# An antibody Fv against a phasin family protein from Hufsiella arboris

The surface covered on the target, a phasin family protein from Hufsiella arboris, consisted of its N-terminal loop and neighboring helices. The antibody's heavy chain lay mainly along the first helix and reached toward a helix near the C-terminus, while the light chain covered the loop and part of a central helix. Nothing here was measured: all structures and outcomes were computed predictions.

Target sequence: MAILNVSDLLNTMLGAAKESAAEKWPVMKDLATLSFKNISQNLVQIELMKLKGTITEEQSKLLIEMQKNAFKMMLLAQETVGLLIVEHTLNAALDAVRAVVNTAVGWTII

Starting Fv: VH: QVQLVQSGAEVKKPGASVKVSCKASGYNLRYSIFNWVRQAPGQGLEWMGNIQLGGGYINYNEKFKNRVTMTRDTSTSTVYMELSSLRSEDTAVYYCARGLLASRGYWGQGTLVTVSS VL: DIVMTQSPDSLAVSLGERATINCKSSQSLLYEEVDADFLTWYQQKPGQPPKLLIYWASIRASGVPDRFSGSGSGTDFTLTISSLQAEDVAVYYCQNYYDSTATFGGGTKVEIK

In silico complex, binder last:
């Protein structure tokens, strides 16, 4: 069983996001870091709440979709990058942690 | 399942360096985090640092920061730990372990490094 | 780095009696945003790598007997073995995993009195 850690998730997502965003990473880094920290915290919280029986699979999926939308809105508001780069960066970050997160939680939430 | 196979035992003189390898096999390895932990004879566990295989981020324990270098080879799923300026107190078994995301029983077999003059 | 301090260094307990091991961290391991303590307990027997017992300070890992329990929060944590068995003779370590570091306590050797 995998045990999620906020810093490990965050650093993993940042590594993948940096590779995906390439030359645009410097202008995305600060807001992306803030958003990925929130996503990482939510993922750990979902695992903990599932162990306590205080969250459902459907609620978990909804929380993650809300965070994904917040990421896109936050980065697009900078007006320095377009939707394609923002979506590719988010997807790369989530892909990097997908197997570990879904295995640890036991639901397909990302 | 994930398996971690480490390089063989080494005998070194004080002042030399040692590089221990840890080859991972299994699935879900791309962005996995690997910890290096050592244990001197009759002593406790001492965390040295970790390294991410894919993304490549590294954290060192401050105690070792000036003497340890961690590297990786993503094509062979292998991580390395190099400790320089060896002293007799560096005699220990050096373990690689999959990070907190997979810490449950995913430890290498250990590599004995003996530093003697 | 977060420093982990265990006490006692060794402990002798009669079979069937309670063993209590304490661990202190140099800073809080309570991650307030997720309301969880990022503290792990390990058991290590001679010649073996460590085995995970407890995570998030109080959650038993799969296959760990009910006699093992973890408690505490923030900077002070306790591992309790409610009724010591012969197979529980080992060294026990606490470990922080609050950030990307994974520092260990000094260990507590548990023996049968």
């Amino acid at each position: 069983m995998a045990i999620l850690n906020v810093s490990d998730l965050l650093n993993t997502m940042l590594g993948a996001a940096k590779e995906s965003a390439a030359e645009k990473w410097p202008v995305m880094k600060d807001l992306a870091t803030l958003s990925f920290k929130n996503i990482s915290q939510n993922l750990v919280q979902i695992e903990l709440m599932k162990l306590k029986g205080t969250i459902t699979e459907e609620q978990s999926k909804l929380l993650i979709e809300m965070q994904k939308n917040a990421f896109k809105m936050m980065l697009l508001a900078q007006e320095t990058v377009g939707l394609l780069i923002v979506e590719h960066t988010l997807n790369a970050a989530l892909d990097a942690v997908r197997a570990v997160v879904n295995t640890a939680v036991g639901w397909t939430i990302i | 399942q994930v398996q971690l196979v480490q390089s063989g035992a080494e005998v070194k003189k004080p002042g030399a360096s040692v590089k221990v390898s840890c080859k991972a096999s299994g699935y879900n390895l791309r962005y996995s985090i690997f910890n290096w932990v050592r244990q001197a004879p009759g002593q406790g566990l001492e965390w040295m640092g970790n390294i991410q295989l894919g993304g490549g981020y590294i954290n060192y324990n401050e105690k070792f920061k000036n003497r340890v270098t961690m590297t990786r080879d993503t094509s062979t799923s292998t991580v390395y730990m190099e400790l320089s300026s060896l002293r007799s107190e560096d005699t220990a078994v050096y373990y690689c372990a999959r990070g907190l995301l997979a810490s449950r029983g995913y430890w290498g077999q250990g590599t004995l490094v003996t530093v003697s003059s | 780095d977060i420093v982990m301090t265990q006490s006692p260094d060794s402990l002798a307990v009669s079979l069937g009696e309670r063993a209590t091991i304490n661990c202190k961290s140099s800073q809080s391991l309570l991650y307030e945003e997720v309301d969880a303590d990022f503290l792990t307990w390990y058991q290590q027997k001679p010649g073996q790598p460590p085995k995970l017992l407890i995570y998030w300070a109080s959650i038993r890992a799969s296959g760990v007997p009910d006699r093992f329990s973890g408690s505490g929060s923030g900077t002070d944590f306790t591992l309790t073995i409610s009724s010591l068995q012969a197979e529980d003779v080992a060294v026990y370590y606490c470990q922080n995993y609050y950030d990307s570091t994974a520092t260990f306590g000094g260990g507590t050797k548990v023996e049968i009195k």

Residues were numbered sequentially along each chain, not by an antibody scheme. A script chose the mutations, and each design was built on and compared with the best so far, called the template.

## The heavy loops along the first helix and the light-chain aromatics

The first design, heavy G56D in CDR-H2, ranked better and became the template. Glycine had made no lasting contact, whereas aspartate formed a salt bridge with target Lys18, the likely source of the gain. Nearby, heavy Gln52 moved its hydrogen bond from target Thr12 to the backbone of Asn11.

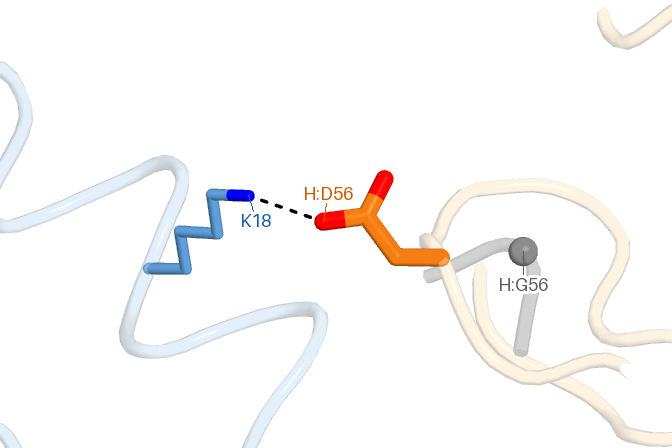
Heavy G56D beside target Lys18, with the old binder laid onto the new pose, the old side chain gray, the new one orange and the target blue. Throughout, dashed lines are the polar contacts of just the one model drawn; some don't hold up in repeat predictions, and the text doesn't count them.

Heavy Y31F and G99K with light Y55M ranked about the same, so the template stayed. Heavy Phe31 kept the packing on target Thr12, Gly15 and Ala16 and, lacking a hydroxyl, rested against Glu19 instead of hydrogen bonding to it. Heavy Lys99 only grazed the target, and light Met55 kept target Ile3 while trading Leu51 for Met1.

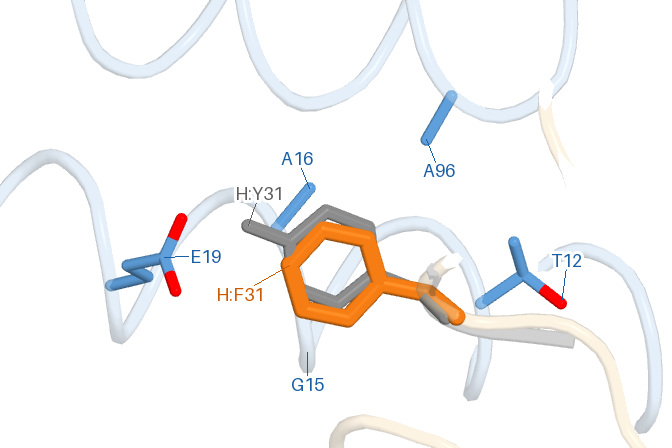
Heavy Y31F with target Thr12, Gly15, Ala16 and Glu19.

Heavy Q52Y was computed to be unfavorable. The tyrosine hydrogen bonded to target Asp8 and packed against Asp8 and Asn11, but gave up glutamine's bond to the Asn11 backbone. The salt bridge to target Lys18 and heavy Tyr31's bond to target Glu19 also disappeared, suggesting that the ring fitted at its neighbors' expense.

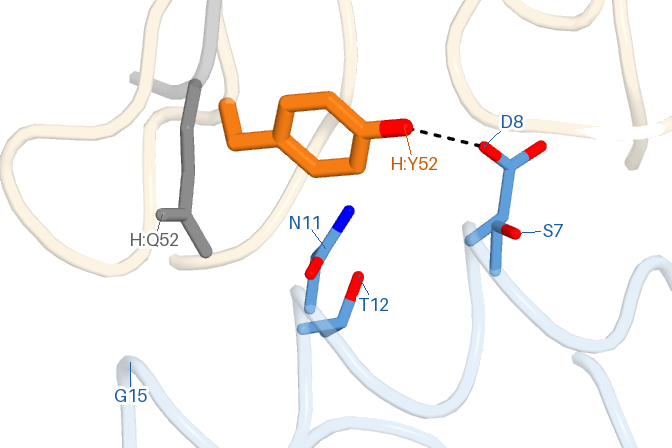
Heavy Q52Y with target Asp8, Asn11 and Thr12.

With heavy Y57M the ranking hardly moved, and the template was kept. Methionine lay against target Asn11 as tyrosine had, without the hydrogen bond to Ser7. That bond therefore seemed dispensable at this CDR-H2 position.

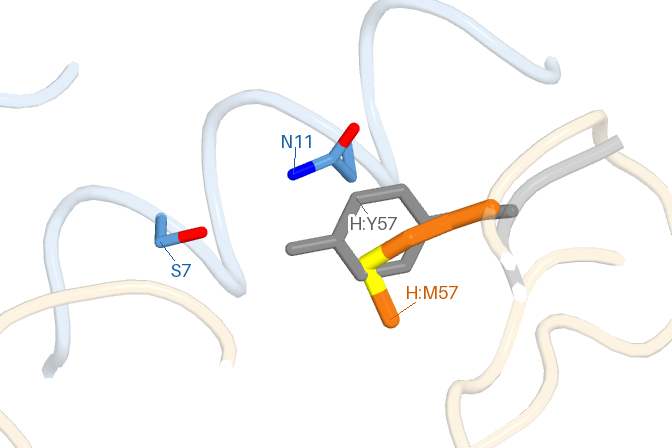
Heavy Y57M with target Ser7 and Asn11.

Combining heavy Y31V with light A36F and F38V gave a design that ranked far worse. It could not be placed reliably on the target, so its contacts were unknown. The mutations removed one ring from the target's first helix and another from Val6 and Val44, and added bulk where light Ala36 had met target Leu48. None could be blamed individually.

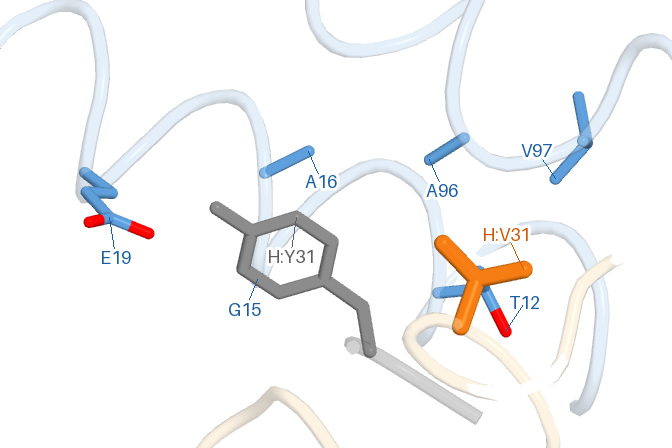
Heavy Y31V laid onto the earlier design's pose, with target Thr12, Gly15, Ala16 and Glu19.

Heavy I33R, in CDR-H1, was computed to be strongly unfavorable. Isoleucine had only brushed target Asp8, Asn11 and Thr12, and arginine gained a salt bridge with Asp8, so the contacts did not explain the result. One possibility was that confining a long, charged side chain cost more than the ion pair returned.

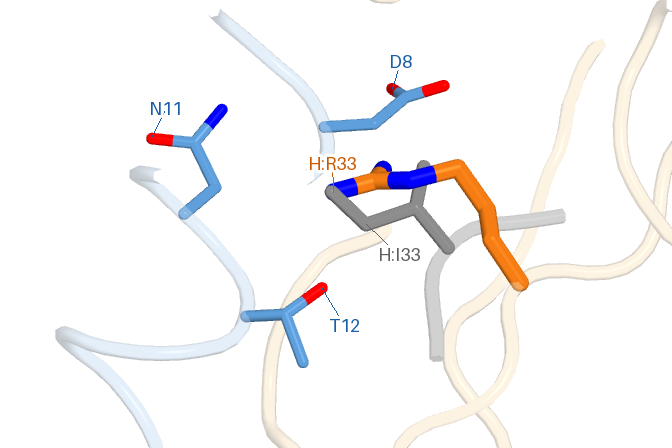
Heavy I33R with target Asp8, Asn11 and Thr12.

The design carrying heavy N28E and Y31I plus light Y55F ranked far worse. Heavy Ile31 kept target Thr12 but left Gly15, Ala16 and Glu19 for Ala96 and Val100. Heavy Glu28 packed against target Ala99, and light Phe55 added target Met1. Salt bridges from heavy Arg30 to target Glu19 and from heavy Asp56 to target Lys18 were lost, as was the bond to the Asn11 backbone, suggesting a poorer fit along the first helix.

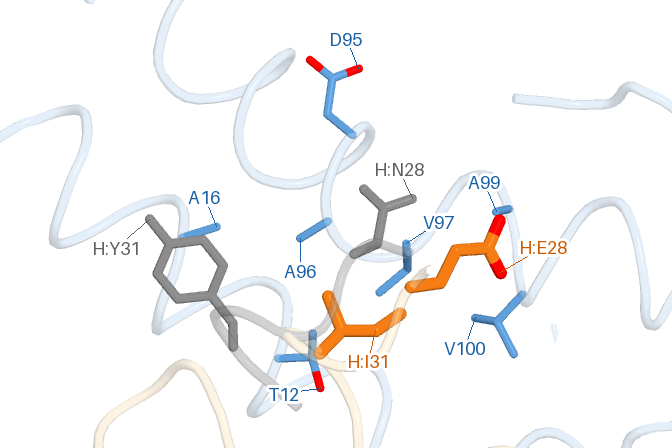
Heavy Y31I and N28E with target Thr12, Ala96, Ala99 and Val100.

Heavy Q52A ranked worse than the template. Alanine made no lasting contact and had no amide to offer the backbone of target Asn11. Since both a larger and a smaller residue had lost this hydrogen bond, glutamine's reach and polarity probably mattered.

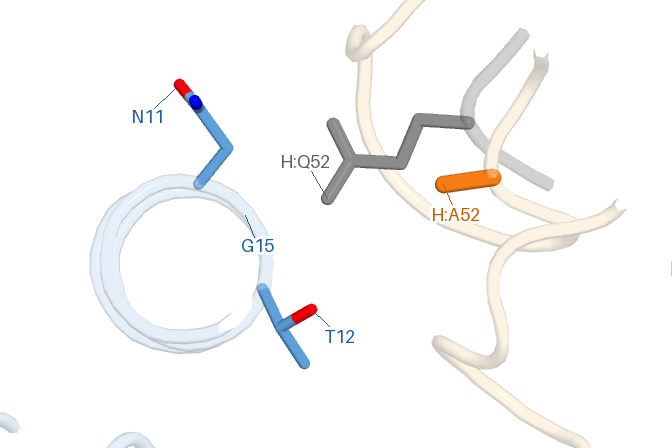
Heavy Q52A with target Asn11, Thr12 and Gly15.

Light Y55W, a framework mutation, was computed to be highly unfavorable. Tyrosine had lain against the hydrophobic target residues Ile3 and Leu51, but with tryptophan no trustworthy arrangement of the complex emerged. The larger indole may not have fitted, though there were no contacts to confirm this.

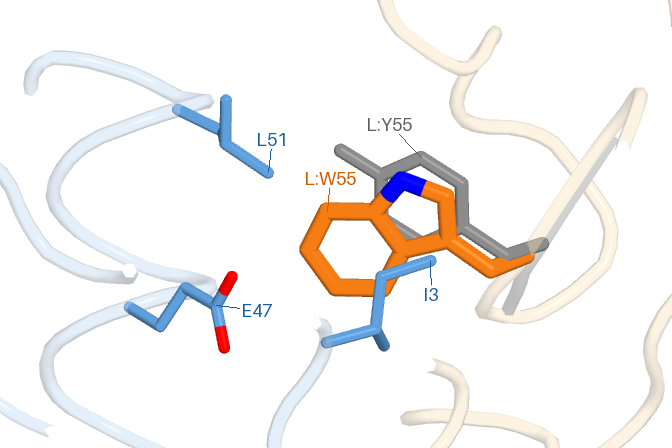
Light Y55W laid onto the earlier design's pose, with target Ile3, Glu47 and Leu51.

On its own, heavy Y31L ranked far worse. Leucine still packed against target Gly15 and Ala16, and its backbone hydrogen bonded to Thr12, but it lost tyrosine's packing on Thr12 and its contact with Glu19. Light Trp56 also came away from target Ile3. A flat ring apparently covered this stretch of small helix residues better than a branched side chain.

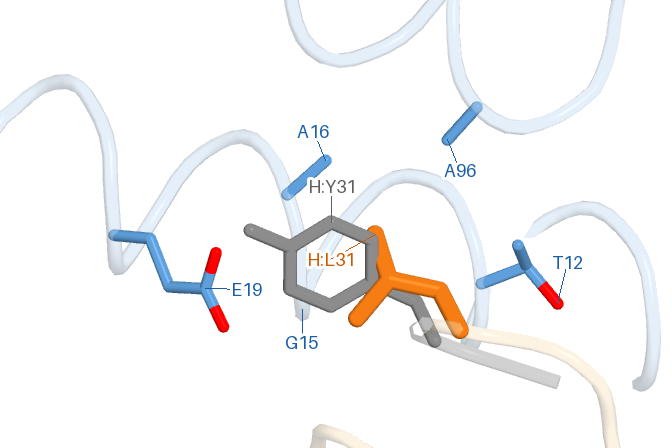
Heavy Y31L with target Thr12, Gly15, Ala16 and Glu19.

## Around the N-terminal loop and the central helix

Together, heavy Y57W, G99Q and L100S were computed to be strongly unfavorable. Heavy Trp57 packed against target Asp8 and Asn11, while in CDR-H3 Gln99 found no steady partner and Ser100, like leucine before it, only skimmed target Asp8. Heavy Gln52 lost its bond to the target backbone and light Phe38 left target Val6. These indirect losses may have contributed, but could not be traced to one mutation.

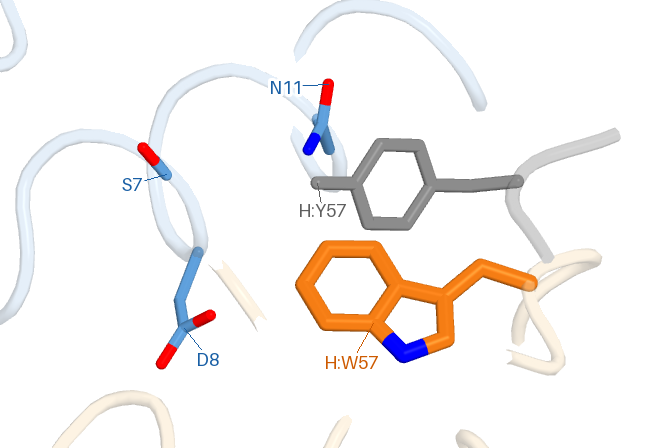
Heavy Y57W with target Ser7, Asp8 and Asn11.

Light E33G, in CDR-L1, was computed to be neutral and was not carried forward. Glutamate had packed against target Gln41 and hydrogen bonded through its backbone to Gln45, whereas glycine scarcely reached either. Those contacts may have been worth little, or were offset by new packing of heavy Leu100 on target Asp8.

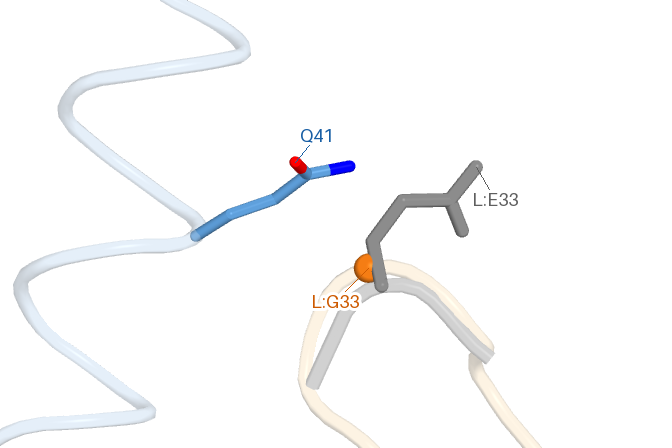
Light E33G with target Gln41.

The light Y55E design ranked worse. It gave up tyrosine's packing on target Ile3 and Leu51 and put a carboxylate near target Glu47. Lost hydrophobic cover and repulsion between like charges were both plausible causes.

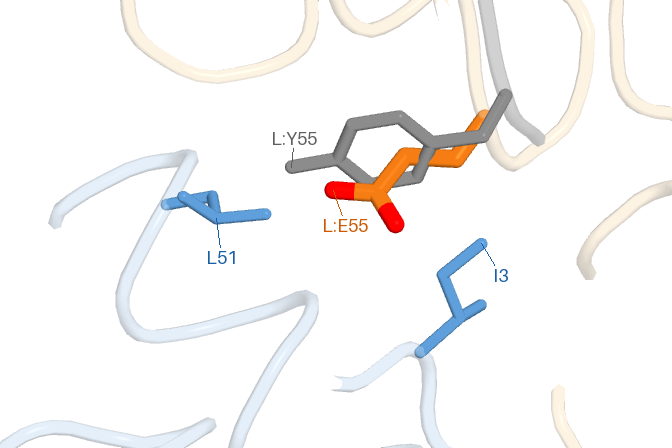
Light Y55E with target Ile3 and Leu51.

Heavy Y57F and L100V with light F38Q ranked better, and all three entered the template. Heavy Phe57 stayed against target Asn11 without the bond to Ser7. Where leucine had made only glancing contact, heavy Val100 packed against target Ile3 and Asn5 and hydrogen bonded through its backbone to Asp8. Light Gln38 exchanged packing on target Val6 and Val44 for a hydrogen bond to Asn5. A closer fit to the N-terminal loop may have helped, although light Trp56 lost target Ile3 and Glu47, and no mutation was tested alone.

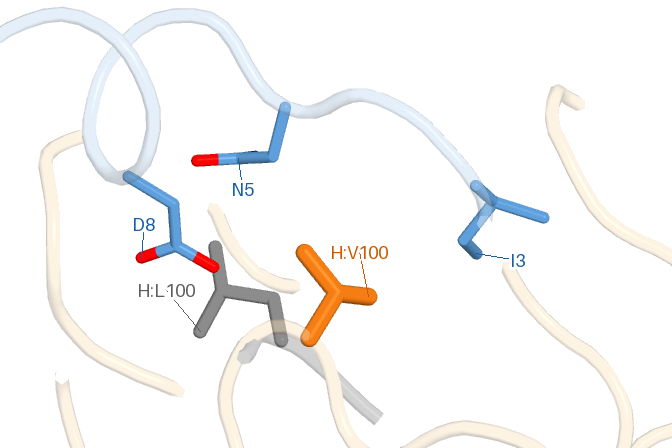
Heavy L100V with target Ile3, Asn5 and Asp8.

## CDR-H1 between the helices, and the light-chain contacts

Heavy Y27F, R30H and Q52E ranked far worse as a set. The model gave no dependable placement for this design. In the template, heavy Tyr27 had no steady contact, but heavy Arg30 paired with target Glu19 and heavy Gln52 bonded to the target Asn11 backbone. Mostly neutral histidine would be a poor salt-bridge partner, and glutamate lacks glutamine's hydrogen-bond donor, so either could have contributed.

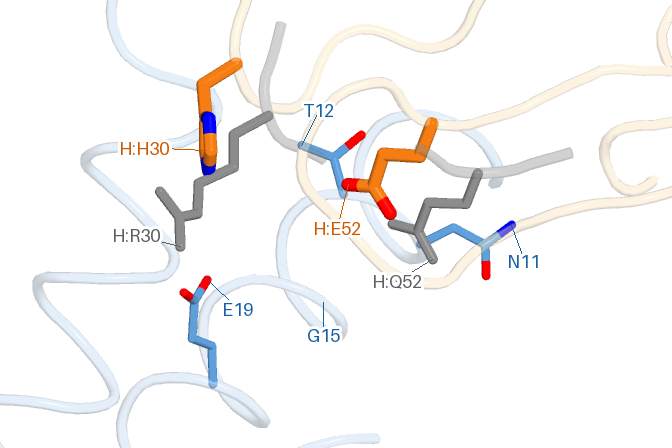
Heavy Q52E and R30H with target Asn11, Thr12, Gly15 and Glu19.

Heavy Y31F with light Y31D and Y97S was computed to be favorable, and this design became the template. Heavy Phe31 covered target Thr12, Gly15, Ala16 and Glu19. Light Asp31 kept the hydrogen bond to target Gln41 but let go of Val6. In CDR-L3, light Ser97 replaced tyrosine's contacts with target Asn5 and Asp8 by a bond from its backbone to Asn5. Meanwhile light Tyr55 regained target Leu51, and light Trp56 regained target Ile3 and Glu47. The smaller side chains may have let the light chain settle, but the credit belonged to the set.

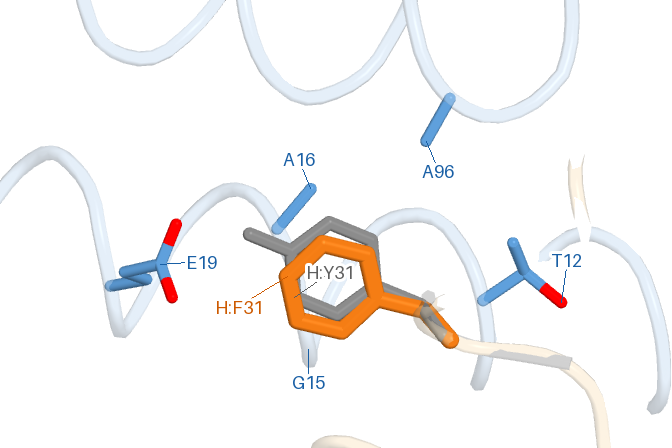
Heavy Y31F with target Thr12, Gly15, Ala16, Glu19 and Ala96.

Heavy S32A ranked better and was carried forward. Serine had made no steady contact and alanine only grazed target Thr12, so the effect seemed indirect. Heavy Tyr27 now packed against target Val100, and heavy Asn28 gained packing on target Val97 and a hydrogen bond to the Arg98 backbone. Removing the hydroxyl perhaps let CDR-H1 sit closer to the C-terminal helix.

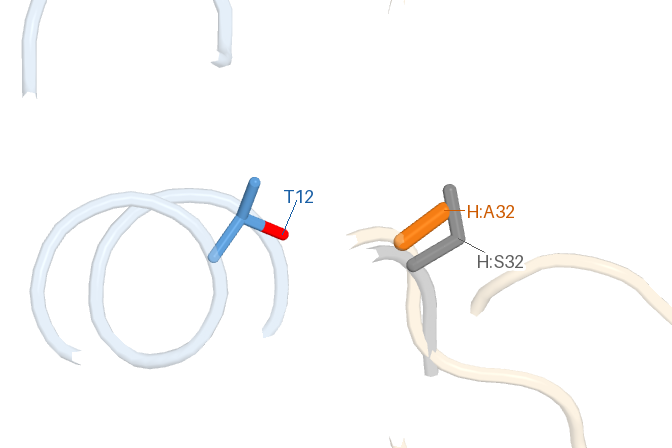
Heavy S32A with target Thr12.

Heavy Y27M and F31N with light Y55V were computed to be unfavorable. Heavy Met27 lost the ring's packing on target Ala99 and Val100. Heavy Asn31 stayed on the first helix and bonded to the target Ala16 backbone but lost Glu19, while light Val55 kept target Ile3 without Leu51. Heavy Asn28 also lost its contacts with target Asp95, Val97 and Arg98, so a looser fit to the C-terminal helix probably played a part.

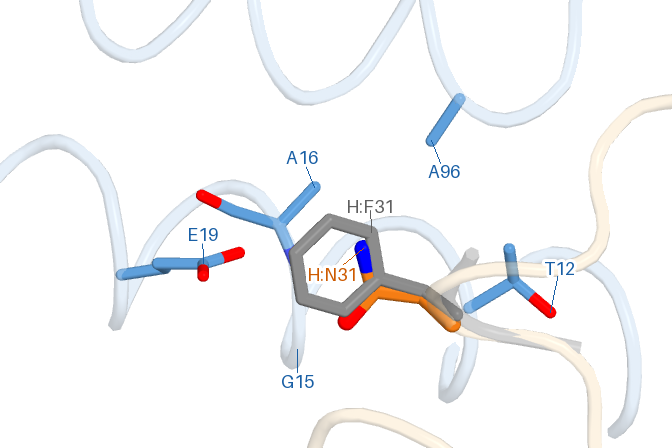
Heavy F31N with target Thr12, Gly15, Ala16 and Glu19.

## The whole interface

The best design was the template produced by heavy S32A. It carried heavy Y31F, S32A, G56D, Y57F and L100V with light Y31D, F38Q and Y97S. It ranked far better than the starting Fv, and its interface was predicted with confidence.

Final Fv: VH: QVQLVQSGAEVKKPGASVKVSCKASGYNLRFAIFNWVRQAPGQGLEWMGNIQLGGDFINYNEKFKNRVTMTRDTSTSTVYMELSSLRSEDTAVYYCARGVLASRGYWGQGTLVTVSS VL: DIVMTQSPDSLAVSLGERATINCKSSQSLLDEEVDADQLTWYQQKPGQPPKLLIYWASIRASGVPDRFSGSGSGTDFTLTISSLQAEDVAVYYCQNSYDSTATFGGGTKVEIK

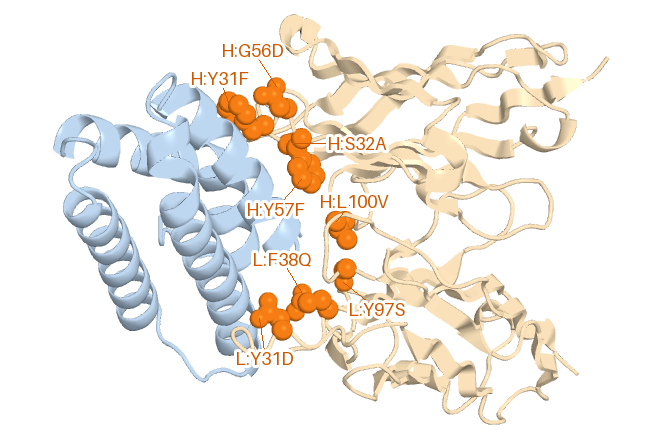
The final complex, with the target pale blue, the binder pale orange and the side chains that differ from the start as orange spheres.

Along the first helix, the predictions favored a flat ring, tyrosine or phenylalanine, at heavy 31, glutamine at heavy 52 for the target Asn11 backbone, and aspartate at heavy 56 opposite target Lys18. Heavy Arg30 complemented target Glu19, though it was never changed alone. At the C-terminal helix, they favored alanine at heavy 32, with heavy Tyr27 and Asn28 making the contacts.

Over the hydrophobic patch of target Ile3, Val44, Leu48 and Leu51, the best design kept the aromatic light Tyr55 and Trp56. Valine at heavy 100 and smaller polar residues at light 31, 38 and 97 were favored only within combinations. Heavy 57 tolerated losing its hydroxyl, and light 33 its side chain.

The predictions argued against branched aliphatic residues at heavy 31, arginine at heavy 33, replacing heavy Gln52, and tryptophan or glutamate at light 55. They generally favored new contacts that left the ring packing, backbone hydrogen bond and charge pairs along the first helix in place.